Mutations in a minibinder against a DUF937 domain-containing protein

The binder covers a largely hydrophobic, helical surface on its target, a DUF937 domain-containing protein from Anaerolineae. Charged residues line the rim, and beside it a helix runs into a loop with exposed backbone. All structures and binding effects here are computed, not measured.

Target sequence: MDLHTVIRQLLPIIQDVIGGALKTSGAGVFGKMREVGSLAGFLRSAPQVFAGSELIKGLVSSLGDLDFSNMDLDDLDTGSVMDEVSNLDDLLSSAGLADEAENVKRFIFGLAENVAAASGSGVFGSGEKVSSDEASYLENLKSTLGL

Starting binder, 94 residues: DRDRDERRARLRREVRRYLREARRRSTDPEDRLFFSLALSFDDDELDEFIDHQVAYLRGEGDPEVVRFFRNFFRRLAELDLGGDFLRLFRRFLQ

Predicted starting complex, target first:
């Protein structure tokens, strides 16, 4: 299976993970825009953090293909997001990419973590913390990923 | 009333059109994500975004909103869309 095909299978999972972080942040319109905008630094650093991974490089360059226009965050079930995430090992093994599993999992968690960090430190900067729902989401995601 | 509602609906369509063009012109994945999220807003959410932008253009936003829209217009200017976008809002600022 070529890398492009694997990336296309991973992108819907990544979109749902980001969506779960946006939903649990409780942010309004402006806050959600700031949270997604916060990914820029993480995405620029990812090729160095995951040096030697052509899969991660391809994921970074393909994230612009995500289309949130049909996603209803109110209807997003974070339990379903965790079910999708729990299938990553099987997806990657079937593609002959089991050796990339750690990289993919850390990349996915990094995306969610950066969205969450922006919600806690953004507009309020006064020490407001990640919401309890967002903290629980991240904890569940980390556990599901086996990190 | 009815004319206000129709003019607001036109404004939403024009704002979405410029956001789609901004996404199309963007080659940076981070910018494409940014514009994609903005395009996901329903009418009420887009109205909130528009109202904040109008406040920014009037010099009325708080400092963090001002910084956000300064960066937003910088992105649009890099894509050759800044002037067209501002002209769109002048009809509503009177």
């Amino acid at each position: 299976m070529d890398l492009h095909t694997v990336i296309r299978q991973l992108l819907p999972i990544i979109q749902d993970v980001i969506g779960g972080a946006l939903k649990t942040s409780g942010a309004g319109v402006f806050g959600k825009m700031r949270e997604v905008g916060s990914l820029a630094g993480f995405l620029r650093s990812a090729p160095q953090v995951f040096a030697g991974s052509e899969l991660i490089k391809g994921l970074v360059s393909s994230l612009g293909d995500l289309d949130f226009s049909n996603m209803d965050l109110d209807d997003l079930d974070t339990g379903s997001v965790m079910d999708e995430v729990s299938n990553l090992d099987d997806l990657l093994s079937s593609a002959g990419l089991a050796d990339e599993a750690e990289n993919v999992k850390r990349f996915i968690f990094g995306l969610a973590e950066n969205v969450a960090a922006a919600s806690g430190s953004g507009v309020f900067g006064s020490g407001e913390k990640v919401s309890s729902d967002e903290a629980s989401y991240l904890e569940n995601l980390k556990s599901t990923l086996g990190l | 009333d009815r004319d206000r509602d129709e003019r607001r609906a036109r404004l939403r369509r024009e704002v979405r059109r410029y956001l789609r063009e901004a996404r199309r012109r963007s080659t940076d994945p981070e910018d494409r994500l940014f514009f994609s999220l903005a395009l996901s807003f329903d009418d009420d959410e887009l109205d909130e975004f528009i109202d904040h932008q109008v406040a920014y253009l009037r010099g009325e936003g708080d400092p963090e909103v001002v910084r956000f829209f300064r960066n937003f217009f910088r992105r649009l200017a890099e894509l050759d869309l800044g002037g067209d976008f501002l002209r769109l809002f002048r009809r509503f600022l009177q």

The binder's second helix lies across target Met33, Val36 and Ala40 and hydrogen-bonds to the target backbone between Gly64 and Phe68. Its third and fourth helices cover target Val29 and Phe30. Each trial mutates the parent, the best design so far, and is compared with it.

Trial 1 changes Ser36 to Ala in helix 2 and Glu64 to Ile in helix 4. Ser36 hydrogen-bonds to the backbone of target Leu66 and Phe68, while Glu64 pairs with target Arg34 and contacts Gly122 and Val123. Together the mutations are predicted to disfavor binding, and the parent stays. Ala36 only grazes target Leu66, and Ile64 rests on target Phe124. Losing polar contacts at either site may explain the decline.

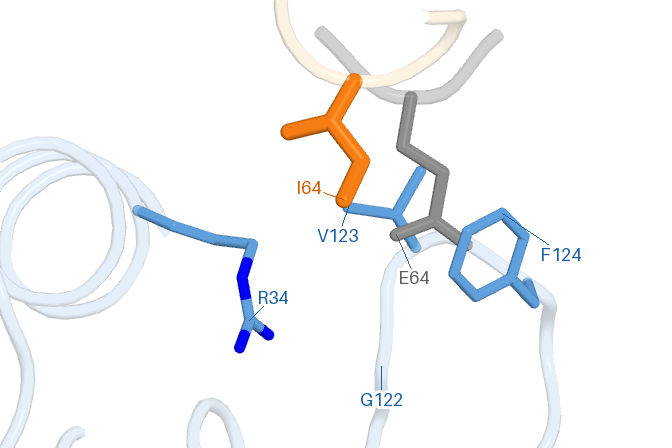
Glu64 to Ile, with the old side chain gray, the new one orange, and target Arg34, Gly122, Val123 and Phe124 blue. In every panel, a dashed line is a polar contact in that particular model; the text counts only contacts that most of the models share.

Trial 2 changes Glu30 to Tyr in helix 2 and Phe41 to Ile in the following loop. Glu30 touches target Ala40 and Leu43, and Phe41 covers target Val29 and Met33. Predicted affinity shows no real departure from the parent, which is kept. Tyr30 hydrogen-bonds to the backbone of target Gly37, while Ile41 loses target Met33, so a gain and a loss may cancel.

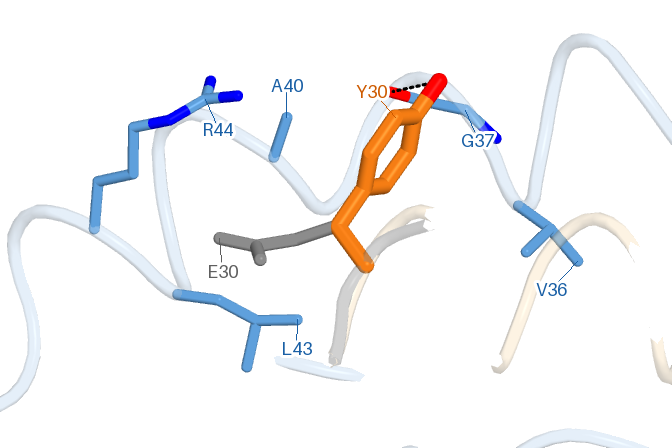
Glu30 to Tyr, with target Gly37, Ala40 and Leu43.

Trial 3 changes Phe34 to Trp and Ser36 to Phe in helix 2. Phe34 lies against target Met33, and Ser36 bonds to the target loop's backbone. Modelled binding strength seems far lower than the parent's, and both are dropped. The binder cannot be placed reliably. Either larger ring could crowd the interface.

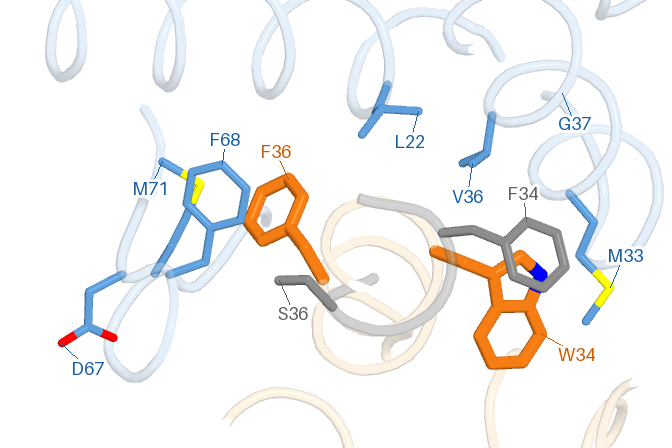
Ser36 to Phe and Phe34 to Trp, with target Met33, Val36, Asp67 and Phe68.

Trial 4 changes Ser36 to Lys alone, replacing the serine that bonds to target Leu66 and Phe68. The mutation is predicted to strongly disfavor binding and is discarded. No dependable complex emerges, but the loss belongs to this position. A long, charged side chain probably cannot fit where serine sits close against the target backbone.

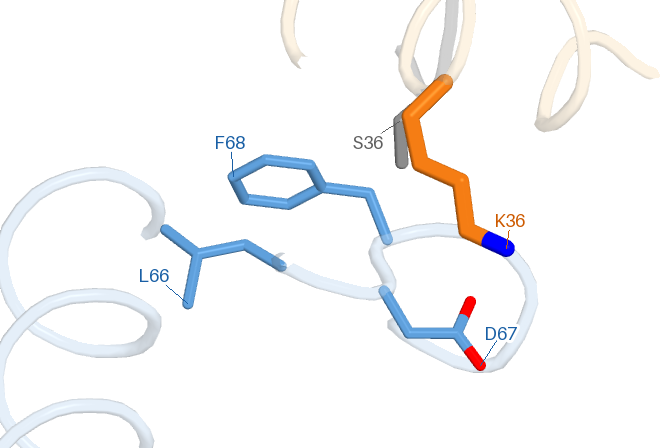
Ser36 to Lys, with target Leu66, Asp67 and Phe68.

Trial 5 changes Ser36 to Asn, at the same backbone contact, and Glu45 to Thr in helix 3, where the glutamate touches target Val29. Predicted affinity declines, so the parent stands. The binder's placement is uncertain. Asparagine may have the wrong geometry despite being polar, or threonine, a poor helix former, may be responsible.

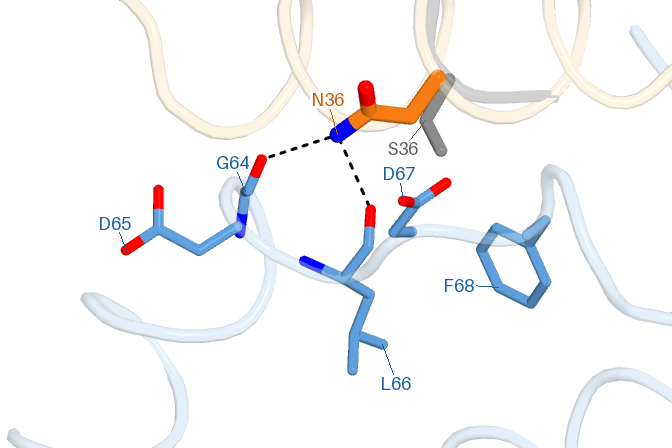
Ser36 to Asn, with the target stretch from Gly64 to Phe68.

Trial 6 changes Glu45 to Tyr and Val65 to Met. Glu45 lies on target Val29, while Val65, in helix 4, has no lasting target contact. Computed binding seems weaker than the parent's, and neither is kept. Tyr45 still meets target Val29 and Met65 reaches target Phe30, but binder Ser36 loses its bond to target Phe68. The contacts do not single out a cause.

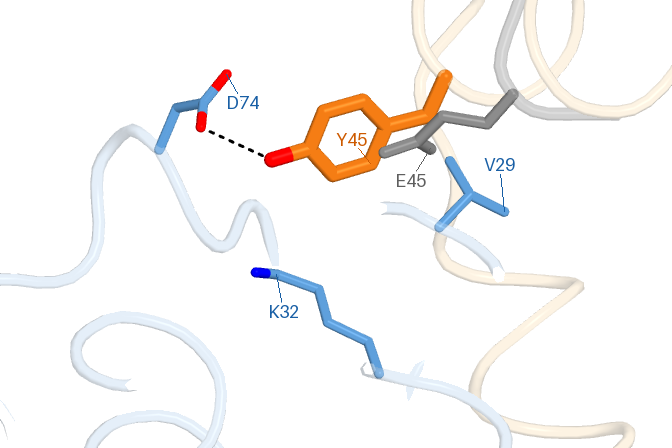
Glu45 to Tyr, with target Val29, Lys32 and Asp74.

Trial 7 changes Ala38 to Met in helix 2, where the alanine touches target Met33. The predicted influence on binding is neutral, and the parent stays. Met38 finds no steady partner. Binder Leu33 loses target Leu63 and Leu66, while binder Leu37 and Leu39 gain target Phe68 and Ser69, respectively. The helix seems to adjust without net benefit.

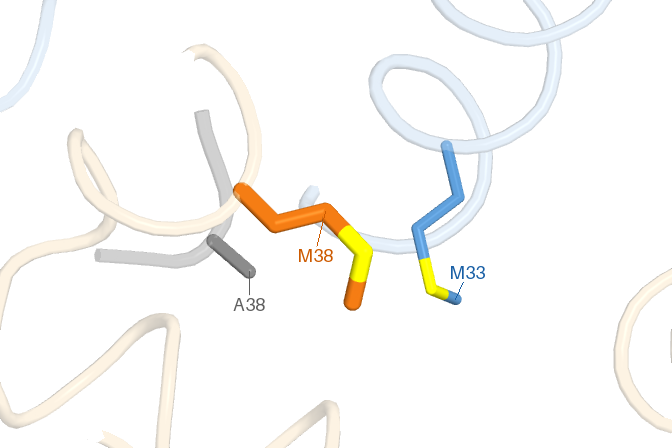
Ala38 to Met, with target Met33.

Trial 8 changes Phe34 to Val and Val65 to Glu. Phe34 contacts target Met33, and Val65 has no regular partner on the target. Predicted affinity improves, and this variant becomes the parent. Val34 settles against target Val36 and Glu65 against target Phe30, though binder Glu64 loses its hydrogen bond to target Val123. A smaller residue at 34 may seat helix 2 better, but the credit cannot be divided.

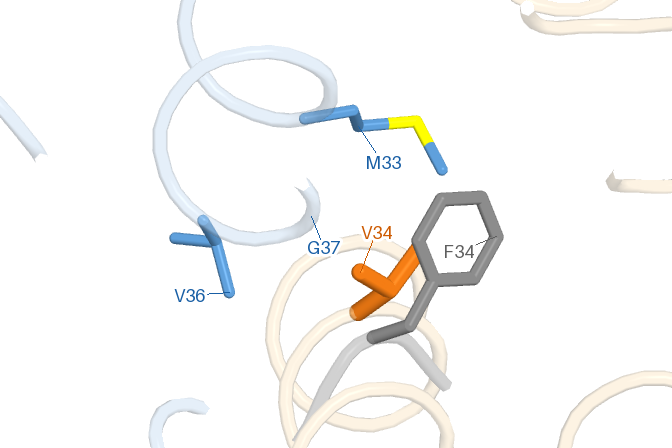
Phe34 to Val, with target Met33, Val36 and Gly37.

Trial 9 changes Arg23 to Leu in helix 1 and Ser36 to Tyr. Both original residues hydrogen-bond to the target backbone, Arg23 at Gly64 and Leu66, and Ser36 at Leu66 and Phe68. Modelled binding seems far weaker than the parent's, and the pair is dropped. Leu23 loses touch with the target, and Tyr36 lies over target Asp65, Leu66 and Asp67. Packing apparently cannot replace the hydrogen bonds to this loop.

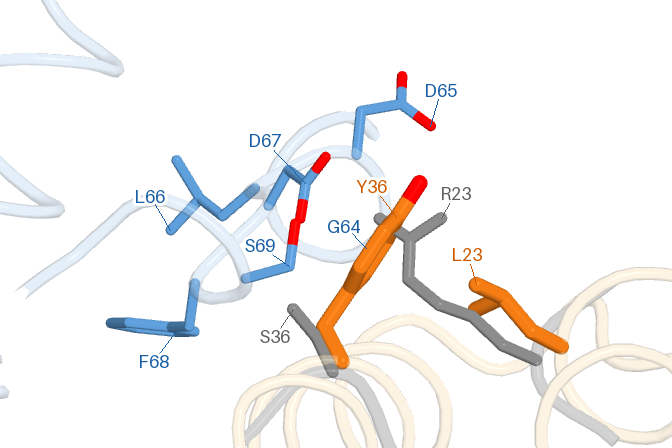
Ser36 to Tyr and Arg23 to Leu, with the target stretch from Gly64 to Ser69.

Trial 10 changes Pro29 to Ile at the start of helix 2. The proline only brushes target Leu43, Val60, Leu63 and Gly64. The mutation is predicted to favor binding and is carried forward. Ile29 packs against target Ala40, Leu43 and Gly64, and binder Val34 gains target Met33, although binder Glu30 loses a salt bridge to target Arg44. The larger hydrophobic side chain probably fills space that proline left open.

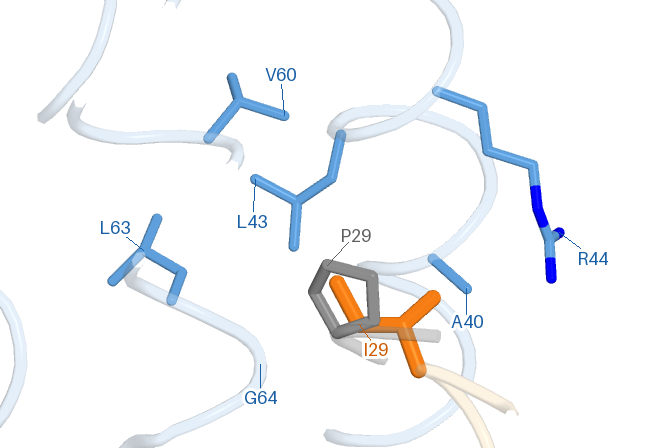
Pro29 to Ile, with target Ala40, Leu43, Val60, Leu63 and Gly64.

Trial 11 changes Glu45 to Gln and Glu65 to Gln. Glu45 touches target Val29 near the like-charged target Asp74, and Glu65 now only skims target Phe30. Expected affinity is essentially unchanged, so the parent remains. Both glutamines keep those contacts. Removing the possible repulsion brings no evident gain, and neither charge appears essential.

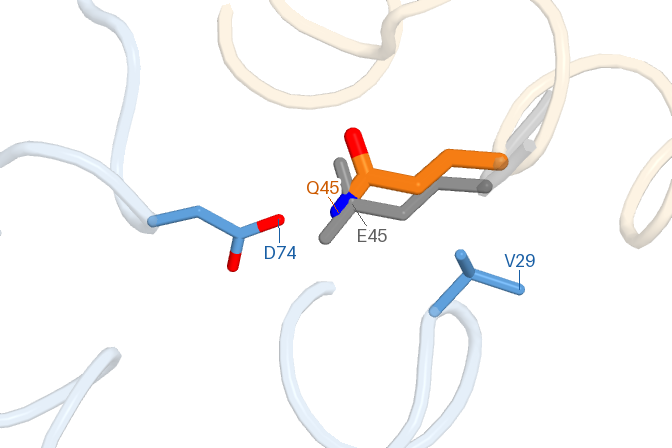
Glu45 to Gln, with target Val29 and Asp74.

Trial 12 changes Leu39 to Arg in helix 2, where the leucine rests on target Ser69. Computed binding strength seems level with the parent, which is retained. Arg39 keeps that contact and adds a salt bridge to target Asp67. At the rim, competition from water may leave such a pair worth little.

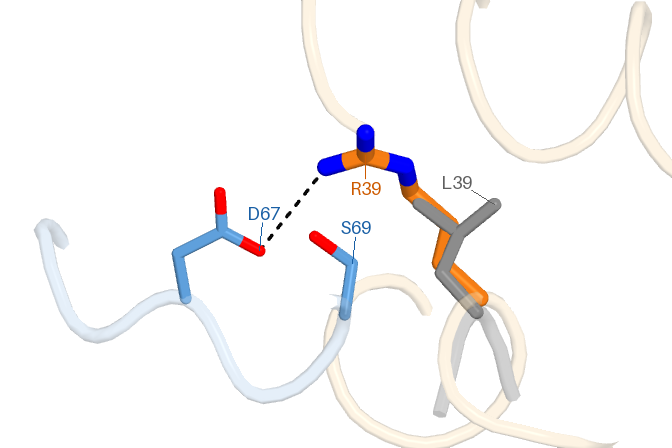
Leu39 to Arg, with target Asp67 and Ser69.

Trial 13 changes Arg32 to Ala and Leu33 to Ala in helix 2. Arg32 bonds to the backbone of target Gly64 and pairs with target Asp65, while Leu33 meets target Val36. The mutations are predicted to strongly disfavor binding and are discarded. Ala32 no longer reaches the target, Ala33 hardly does, and binder Ser36 shifts its hydrogen bonding along the target loop. Lost polar anchoring and lost packing could both contribute.

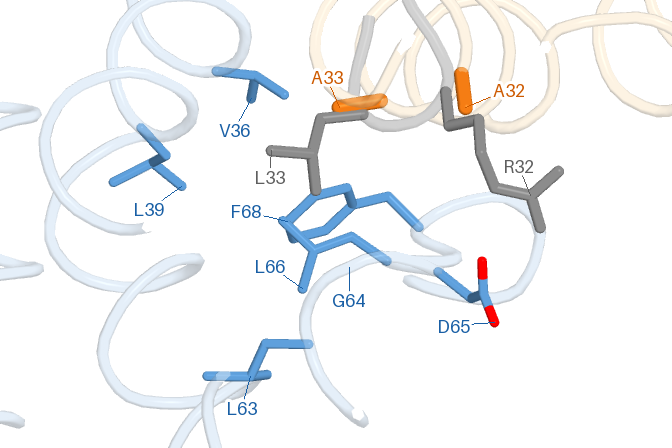
Leu33 to Ala and Arg32 to Ala, with target Val36, Gly64, Asp65 and Phe68.

Trial 14 changes Ser40 to Leu in helix 2 and Glu48 to Asn in helix 3. Ser40 sits against target Phe68 and Ser69, and Glu48 against target Val29. Predicted affinity falls steeply, and the parent stays. The modelled arrangement is too uncertain to give contacts. Leucine may crowd the target loop, or asparagine may weaken helix 3.

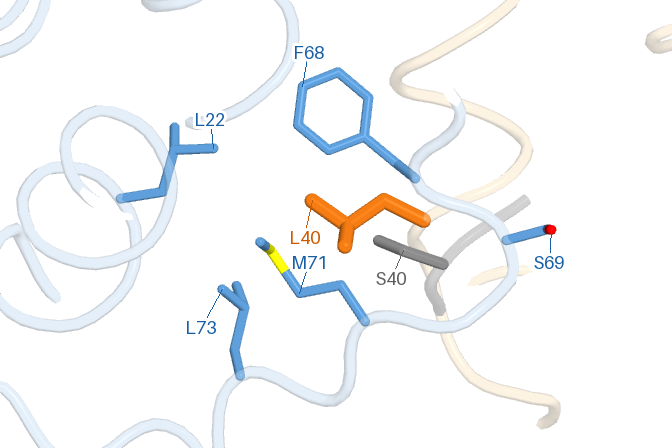
Ser40 to Leu, with target Phe68, Ser69, Met71 and Leu73.

Trial 15 changes Arg32 to Asn and Phe41 to Trp. Arg32 holds target Gly64 and Asp65, and Phe41 covers target Val29 and Met33. Modelled binding seems weaker than the parent's, and neither is kept. Trp41 preserves the ring's contacts, but Asn32 makes neither the hydrogen bond nor the salt bridge, and binder Ser36 loses its bond to target Leu66. Asparagine's short reach is a plausible cause, though tryptophan may contribute.

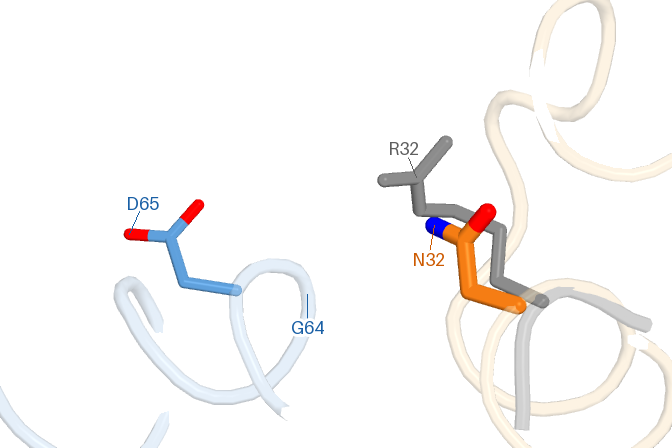
Arg32 to Asn, with target Gly64 and Asp65.

Trial 16 changes Glu45 to Leu alone, where the glutamate lies on target Val29 near target Asp74. The mutation is predicted to disfavor binding by a wide margin and is dropped. Leu45 still touches target Val29, while binder Leu33 and Leu39 lose target Val36 and Ser69. These changes hardly explain so large a fall. Since glutamine was tolerated and variants with threonine or tyrosine declined, the position may prefer a flexible, polar side chain.

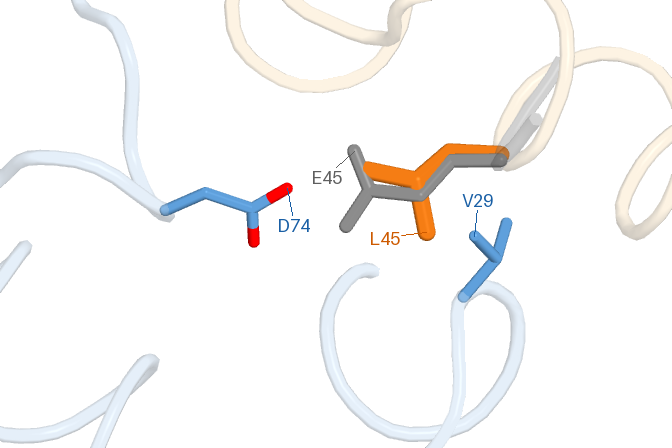
Glu45 to Leu, with target Val29 and Asp74.

Trial 17 changes Arg23 to Gln and Glu64 to Arg. In this parent, Arg23 bonds to the backbone of target Asp65 and Leu66, and Glu64 to that of target Val123. Predicted affinity stays about the same, and the parent is kept. Gln23 only grazes target Asp67, and Arg64 has no stable contact. Binder Ser36 trades its bond to target Leu66 for bonds to Asp67 and Ser69, which may compensate.

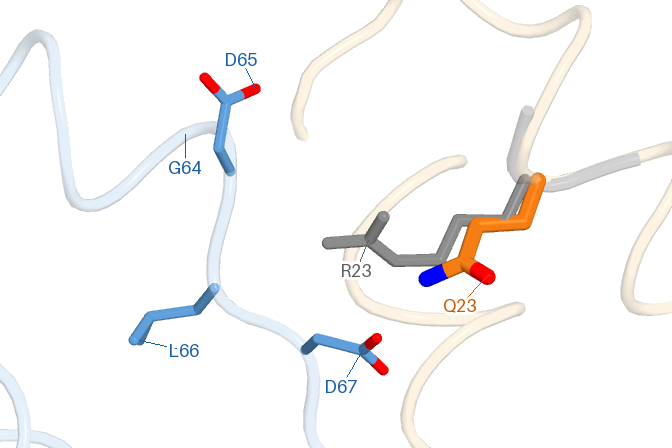
Arg23 to Gln, with target Gly64, Asp65, Leu66 and Asp67.

Trial 18 changes Leu37 to Met in helix 2 and Phe92 to Tyr in helix 5. Leu37 lies among target Lys32, Met33 and Val36, while Phe92 makes no steady target contact. Computed binding seems stronger than the parent's, and both are adopted. Met37 keeps leucine's partners and also reaches target Phe68. Binder Ile29 gains target Arg44, and binder Glu45 pairs with target Lys32. Methionine's flexible reach is the likelier cause, since Tyr92 stays off the target, but the two are not tested separately.

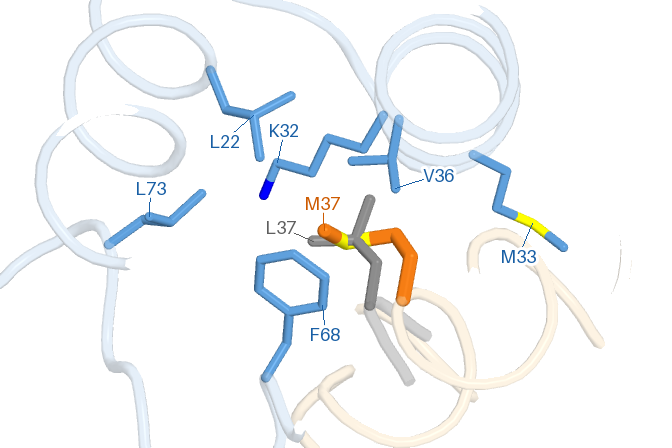
Leu37 to Met, with target Lys32, Met33, Val36 and Phe68.

The best design overall comes from trial 18 and carries Pro29 to Ile, Phe34 to Val, Leu37 to Met, Val65 to Glu and Phe92 to Tyr. It is predicted to bind far better than the start, with a confidently modelled interface.

Final binder: DRDRDERRARLRREVRRYLREARRRSTDIEDRLVFSMALSFDDDELDEFIDHQVAYLRGEGDPEEVRFFRNFFRRLAELDLGGDFLRLFRRYLQ

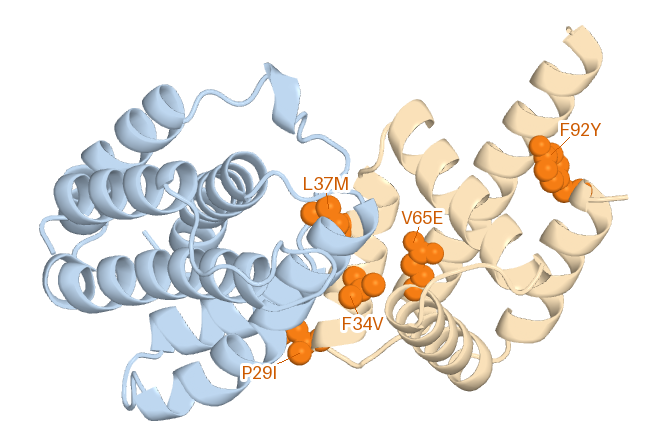
The whole final complex, with the target pale blue, the binder pale orange, and side chains that differ from the start as orange spheres.

The predictions favor a binder whose second helix fits the target's hydrophobic face with medium-sized nonpolar side chains. Isoleucine at 29, against target Ala40 and Leu43, is the only gain traced to a single mutation. Valine at 34 and methionine at 37, around target Met33 and Val36, each arrive with a partner mutation. Binder Phe41, Phe49, Phe68, Phe69 and Phe72 complete the cover over target Val29, Phe30 and Met33, though most of these are untested.

Along the target's exposed backbone, the predictions favor a small hydrogen-bonding serine at binder position 36 and a long, positive arginine at 32, with leucine beside it at 33. Binder position 45 appears to suit glutamate or glutamine. They argue against replacing Ser36, shortening Arg32 and Leu33 together, placing leucine at 45, or combining leucine at 40 with asparagine at 48. An extra salt bridge from position 39 or more bulk at 38 brings no predicted gain.